Interviewer: The starting design is a helical minibinder against a YopX domain-containing protein from Paenibacillus.

The target is: MKIIEIQIINTNQSNTKILHINGTLGYWVDFRHSLVEGSCYFIPYNDQKIELLKNYSVETSQEEVINITNSDAMEYLIQYNAELDLYKAIGNVSFISDDGELIIISVEDMHFSFSNEDYDIRNIRINDWIKIEIKGLTLWDEGIF

The starting design is: MEEELIEEVYKKAAEMTADELLKQHVSFKKFLKSSPSLNPEEIRLYRIFIRIFRYFLDEKMEQ

The predicted pose of the binder on its target:
Amino acid sequence: MKIIEIQIINTNQSNTKILHINGTLGYWVDFRHSLVEGSCYFIPYNDQKIELLKNYSVETSQEEVINITNSDAMEYLIQYNAELDLYKAIGNVSFISDDGELIIISVEDMHFSFSNEDYDIRNIRINDWIKIEIKGLTLWDEGIF
Amino acid sequence: MEEELIEEVYKKAAEMTADELLKQHVSFKKFLKSSPSLNPEEIRLYRIFIRIFRYFLDEKMEQ
């Protein structure tokens, strides 16, 4: 039941990118979350202006999964490497679909879903502590207004 | 009407299992990213569906 809430802290660059084949635009932003301060492309709701210091409720997606491996550390962590545009996180497997094709990895209130098409997840078990590495994080404004 | 469709999806999602909800949520996110012909209103509508499936999925996972 936890919605990811972030605050946009900067959009000084009019850096835009077509993120989806249908032409949806993403805007490069700096954001703040309780576990991390980072940068990513952000998709506003209905092309609304991006407001600084406003809390947004968001969905996540990523362009590429670099790694999903078991973690010896049993802690929630998110780190951002700006030079590589890489997010590393540690969380717990909170859900696995009946056919084992989909998992949810929870990093406190941030939930990442992955399919077996994104990365081989077949050896992952419920309540495992997992380290993930992703590139191309995208945040989607849920349009709560 | 879009409002009627949104209500129908909400009612159906309320009856889904966590497994079904996750599959719908992932499927709609992939569809939204990979479909070339969606107009802005369709994109908005599908983002609402994704939010609805996420809402009920989170409820099921808390049980």
């Amino acid at each position: 039941m936890k919605i990811i809430e972030i605050q946009i802290i900067n959009t000084n660059q009019s850096n835009t990118k077509i993120l989806h084949i249908n032409g949806t635009l993403g805007y490069w932003v700096d954001f703040r979350h309780s576990l991390v301060e980072g940068s990513c492309y952000f998709i506003p709701y209905n092309d609304q202006k991006i407001e600084l210091l406003k809390n947004y409720s968001v969905e996540t997606s990523q362009e590429e999964v670099i790694n999903i491996t078991n973690s010896d550390a049993m802690e929630y962590l998110i780190q951002y490497n700006a030079e590589l545009d890489l997010y590393k996180a540690i969380g717990n497997v909170s859900f696995i679909s009946d056919d084992g094709e989909l998992i949810i990895i929870s990093v406190e209130d941030m939930h990442f879903s992955f399919s077996n098409e994104d990365y081989d997840i077949r050896n992952i078990r419920i309540n495992d502590w997992i380290k993930i590495e992703i590139k191309g994080l995208t945040l989607w404004d849920e349009g709560i207004f | 009407m879009e409002e009627e469709l949104i209500e129908e999806v909400y009612k159906k999602a309320a009856e889904m299992t966590a497994d079904e909800l996750l599959k719908q949520h992932v499927s709609f996110k992939k569809f939204l990213k990979s479909s070339p012909s969606l107009n802005p209103e369709e994109i908005r509508l599908y983002r609402i569906f994704i939010r609805i499936f996420r809402y009920f999925l989170d409820e099921k996972m808390e049980q």

How does it sit?

Designer: Its second and third helices face the target. Binder L22 rests on a hydrophobic patch of target strand residues F95, L102 and I104, while binder H25, K29 and R54 converge on target E59. All structures and binding effects here are computed estimates that await experimental testing.

Interviewer: What does L22Y do in helix 2?

Designer: The modelled interaction gets far weaker. Leucine fits against the target's hydrophobic patch, and the larger tyrosine may be hard to accommodate in this design. No reliable pose emerges to show the cause.

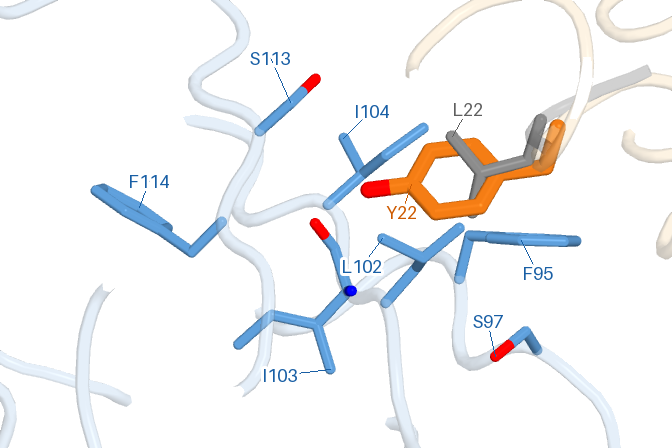
L22Y near target F95, L102 and I104, with the old side chain gray, the new one orange and target residues blue. Throughout, dashed lines are the polar contacts of just the one model drawn; a bond that most other predictions lack is treated as absent in the text.

Interviewer: And K30N in helix 2, with L38E in the following loop?

Designer: Together they weaken the modelled interaction. K30 hydrogen-bonds to target S115 and forms a salt bridge with E117, while L38 only grazes N22. Neither replacement holds a contact, and binder K33 loses its own. Removing the positive charge may matter, but the changes aren't separated.

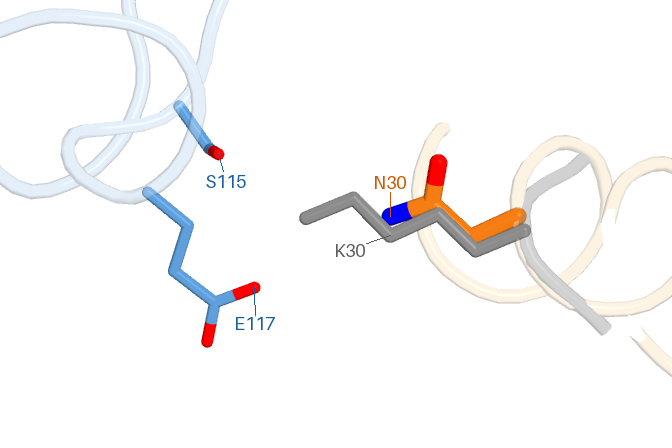
K30N beside target S115 and E117.

Interviewer: What about R47Y in helix 3?

Designer: The modelled interaction is weaker. Arginine lies against target Y45 and hydrogen-bonds to the backbone of I43, P44 and D141. Tyrosine probably cannot reproduce that network, though its placement is uncertain.

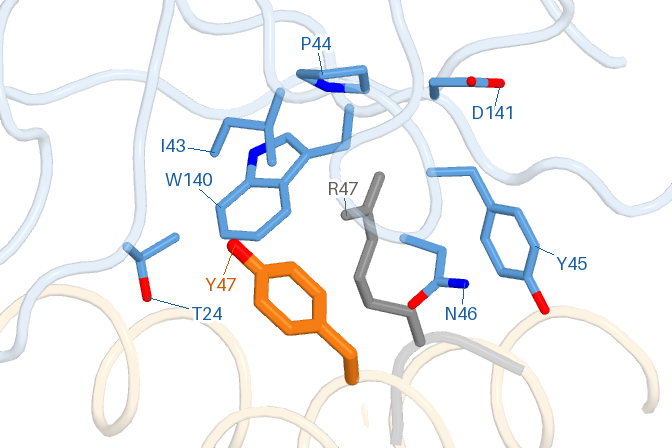
R47Y among target I43, P44, Y45 and D141.

Interviewer: Suppose L22M is paired with L57M in helix 3?

Designer: That gives a weaker modelled interaction. M22 keeps leucine's partners. Position 57 trades a faint touch on target I104 for contact with M1, and binder M61 leaves I104. Flexible methionines may fit the patch less snugly, but neither can be blamed alone.

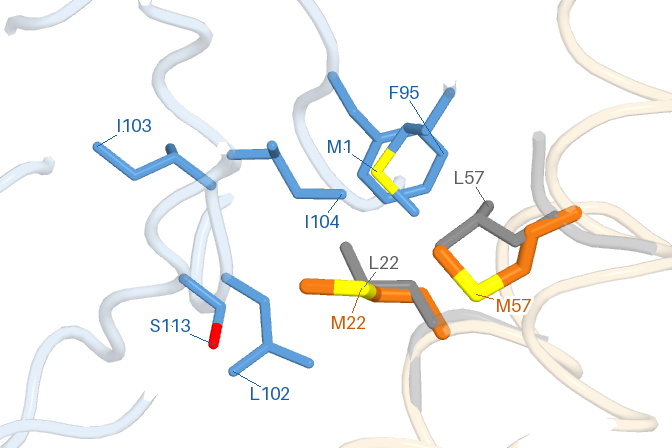
L22M and L57M with target M1, F95, L102 and I104.

Interviewer: How does K29M fare in helix 2?

Designer: The modelled interaction stays about the same. Lysine's salt bridge to target E59 and hydrogen bond to the T60 backbone give way to methionine lying against W140. Other contacts shift too, and nonpolar packing may offset the lost polar bonds. The starting design remains the current lead.

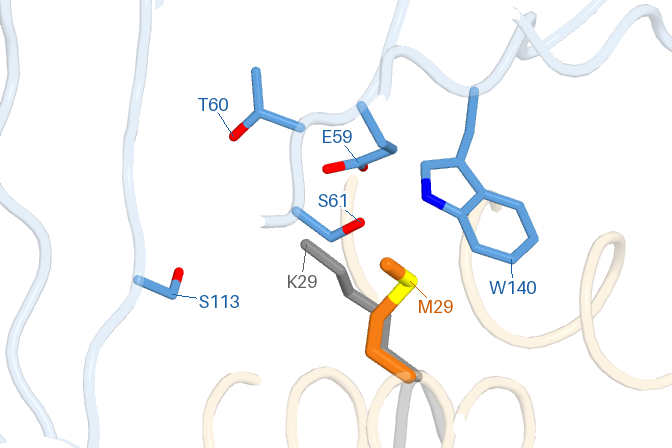
K29M near target E59, T60 and W140.

Interviewer: And K29E with K30R?

Designer: This variant weakens the modelled interaction. The original lysines pair with target E59 and E117, and the replacements cannot be placed reliably. Since neutral methionine is tolerated at 29, repulsion from E59 is a likelier explanation than the missing bridge, although K30R may contribute.

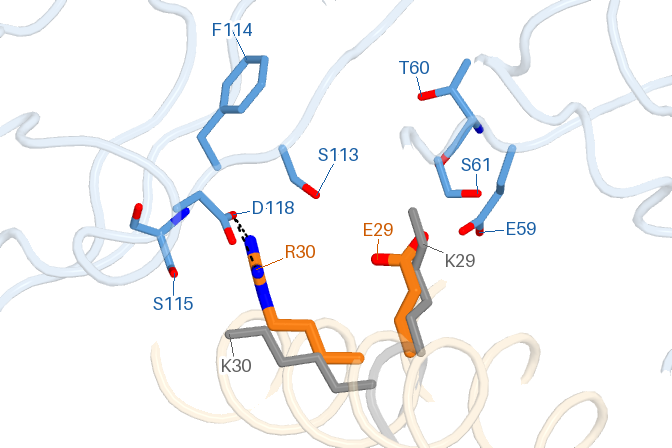
K29E and K30R near target E59, T60, S115 and D118.

Interviewer: What happens with L32H in helix 2 plus R47P?

Designer: The modelled interaction becomes far weaker. No dependable pose remains. The changes remove the leucine that meets target W140 and the arginine that bonds to the target backbone. Proline may also distort helix 3, but each change's share is unknown.

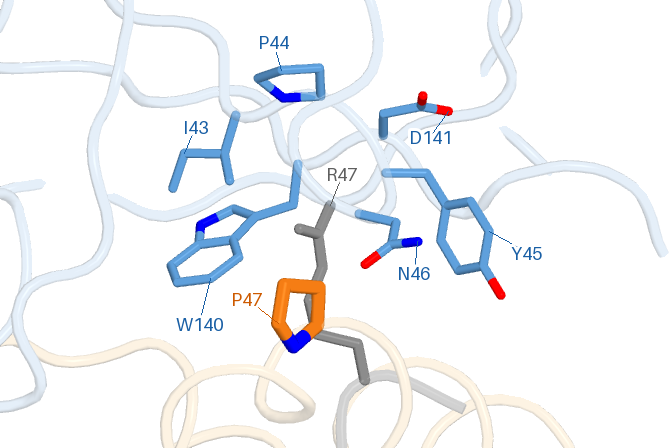
R47P among target I43, P44, Y45 and D141.

Interviewer: How about K33R in helix 2 with R54L in helix 3?

Designer: A weaker modelled interaction results. K33 lies along target H20 and W140, while R54 pairs with E59 and bonds to the K2 backbone. Leucine can make neither polar link, which could explain the loss, but this double variant has no trustworthy pose.

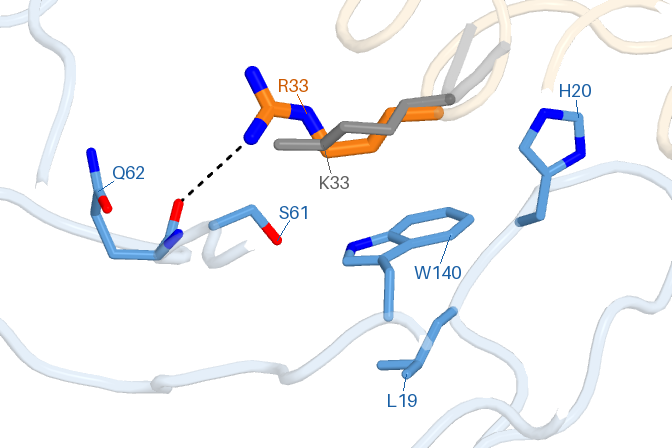
K33R beside target H20, S61 and W140.

Interviewer: What do R51K and L57F do in helix 3?

Designer: They make the modelled interaction stronger. Like arginine, K51 bonds to the target's E142 backbone, but it exchanges G143 for I144 and also meets F145. Where L57 only brushes target I104, the broader phenylalanine covers M1, F95 and I104, although binder M61 loses some packing. Both changes carry forward into the current lead.

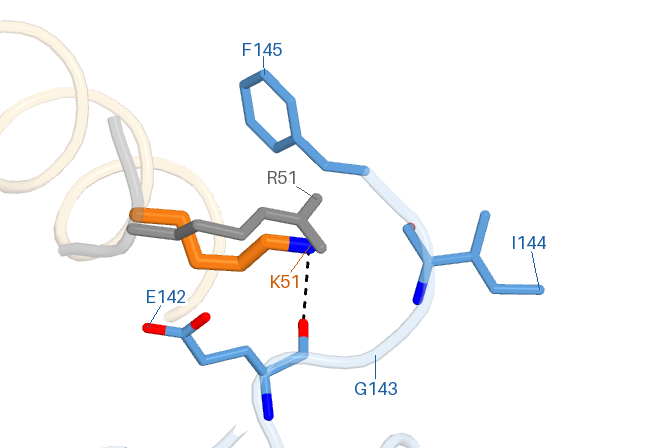
R51K beside target E142, G143, I144 and F145.

Interviewer: From there, what about I50S in the same helix?

Designer: The modelled interaction is essentially unchanged. In the current lead, isoleucine only skims target E59 and W140, so there seems little to lose when serine makes no lasting contact. The change isn't kept.

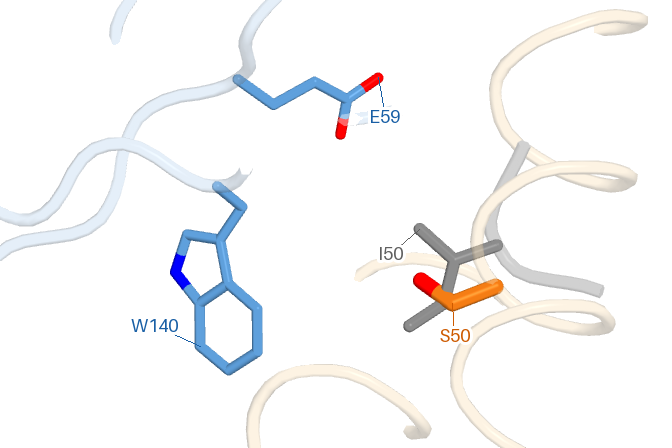
I50S near target E59 and W140.

Interviewer: And L22V?

Designer: Here the modelled interaction weakens. Valine still meets target F95 and I104 but loses L102, suggesting it is too short to span the patch. Binder L32 and K33 also lose backbone bonds to the target.

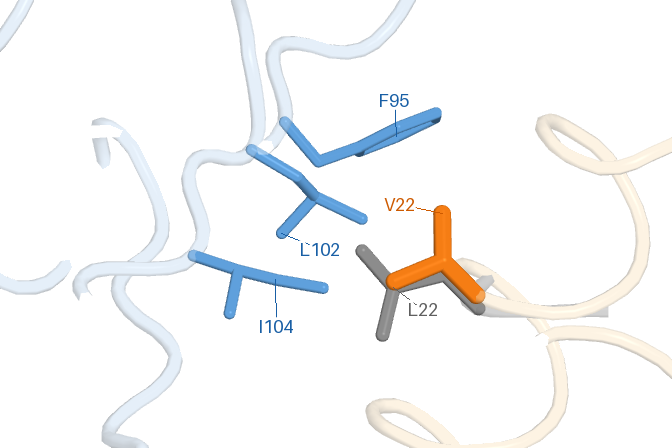
L22V with target F95, L102 and I104.

Interviewer: What does F57M do?

Designer: It weakens the modelled interaction. Methionine retains target I104 but gives up M1 and F95. Because K51 is still present, this suggests the aromatic ring matters in its own right.

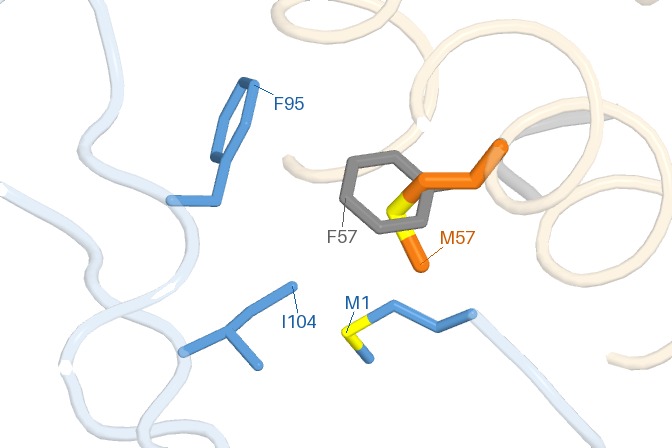
F57M with target M1, F95 and I104.

Interviewer: How does R47H turn out?

Designer: The modelled interaction gets weaker. Histidine nestles against target I43, Y45 and W140 but lacks arginine's hydrogen bonds to the P44 and D141 backbone. As with tyrosine, a ring seems a poor substitute for a long hydrogen-bond donor.

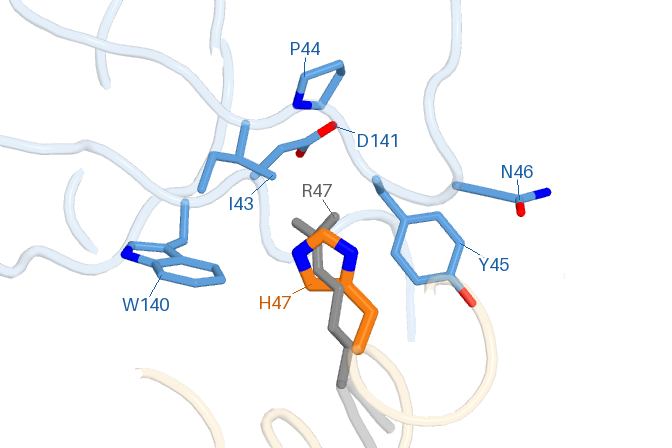
R47H among target I43, P44, Y45, W140 and D141.

Interviewer: What about S34N in helix 2?

Designer: The modelled interaction holds about level. Both serine and asparagine make only glancing contact with target I21, which fits a position at the interface's edge. The current lead keeps serine.

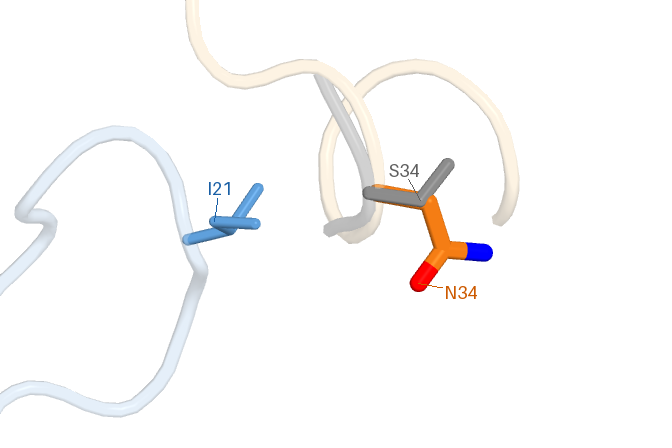
S34N beside target I21.

Interviewer: And L32A?

Designer: The modelled interaction comes out weaker. The backbone hydrogen bond to target N22 survives, but alanine cannot reach W140. Binder K33 finds new polar partners, apparently without making up for the lost packing.

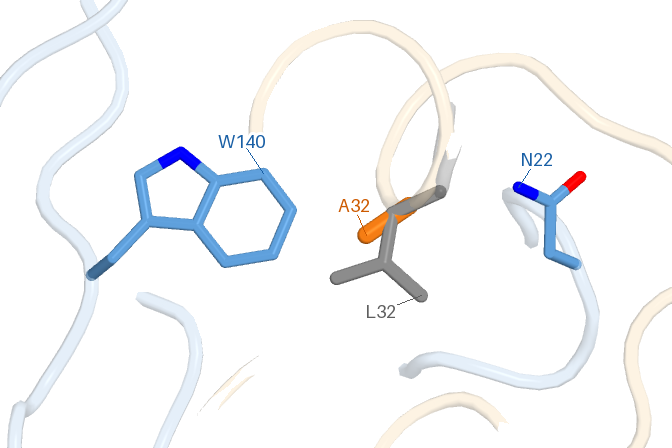
L32A near target N22 and W140.

Interviewer: What does L22Y do in the current lead?

Designer: The modelled interaction gets stronger, and the change is kept. Tyrosine preserves the contacts with target F95, L102 and I104 and adds a hydrogen bond to S113. Binder D58 and M61 gain contacts with target M1, while binder A18, K23 and K29 lose some elsewhere.

The same change makes the starting design's modelled interaction far weaker, and only R51K and L57F distinguish the two backgrounds. Perhaps F57, which shares the patch, steadies a pose that has room for tyrosine.

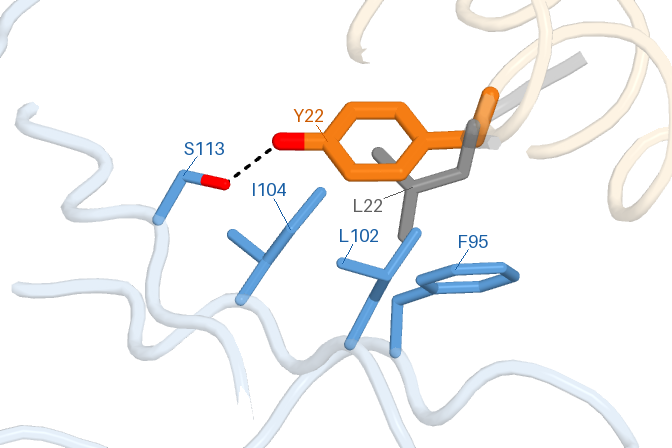
L22Y with target F95, L102, I104 and S113.

Interviewer: Which design is best overall?

Designer: The one carrying L22Y, R51K and L57F. Its modelled interaction is far stronger than the starting design's, and its interface is predicted with confidence.

Its sequence is: MEEELIEEVYKKAAEMTADELYKQHVSFKKFLKSSPSLNPEEIRLYRIFIKIFRYFFDEKMEQ

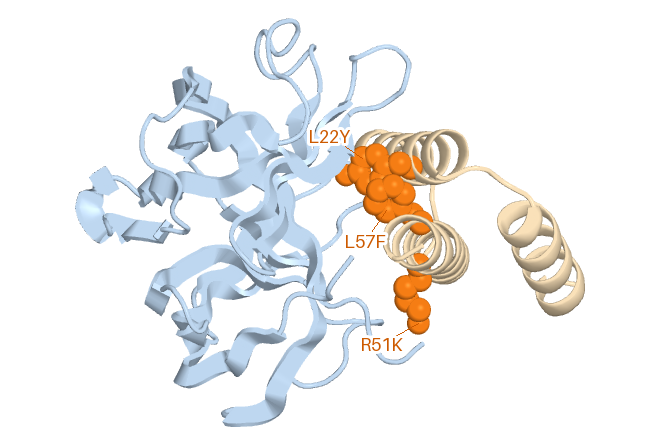
The final complex, with the target pale blue, the binder pale orange and the side chains changed by L22Y, R51K and L57F as orange spheres.

Interviewer: So what does this target want from a binder?

Designer: The predictions favor broad coverage of the target's F95, L102 and I104 patch, with phenylalanine at binder position 57 and leucine at 22, or preferably tyrosine once K51 and F57 are present. They also favor arginine at 47 to bond with the target backbone and leucine at 32 against target W140. Binder K51 suits the target loop around E142, though its separate effect is unknown.

Positive charges at binder 30 and 54, facing target E117 and E59, look worth keeping, and a negative charge at 29 worth avoiding, but that evidence comes from paired changes. Methionine at 29, asparagine at 34 and serine at 50 are tolerated. The predictions discourage smaller side chains at 22 and 32, methionine at 57, and rings or proline at 47.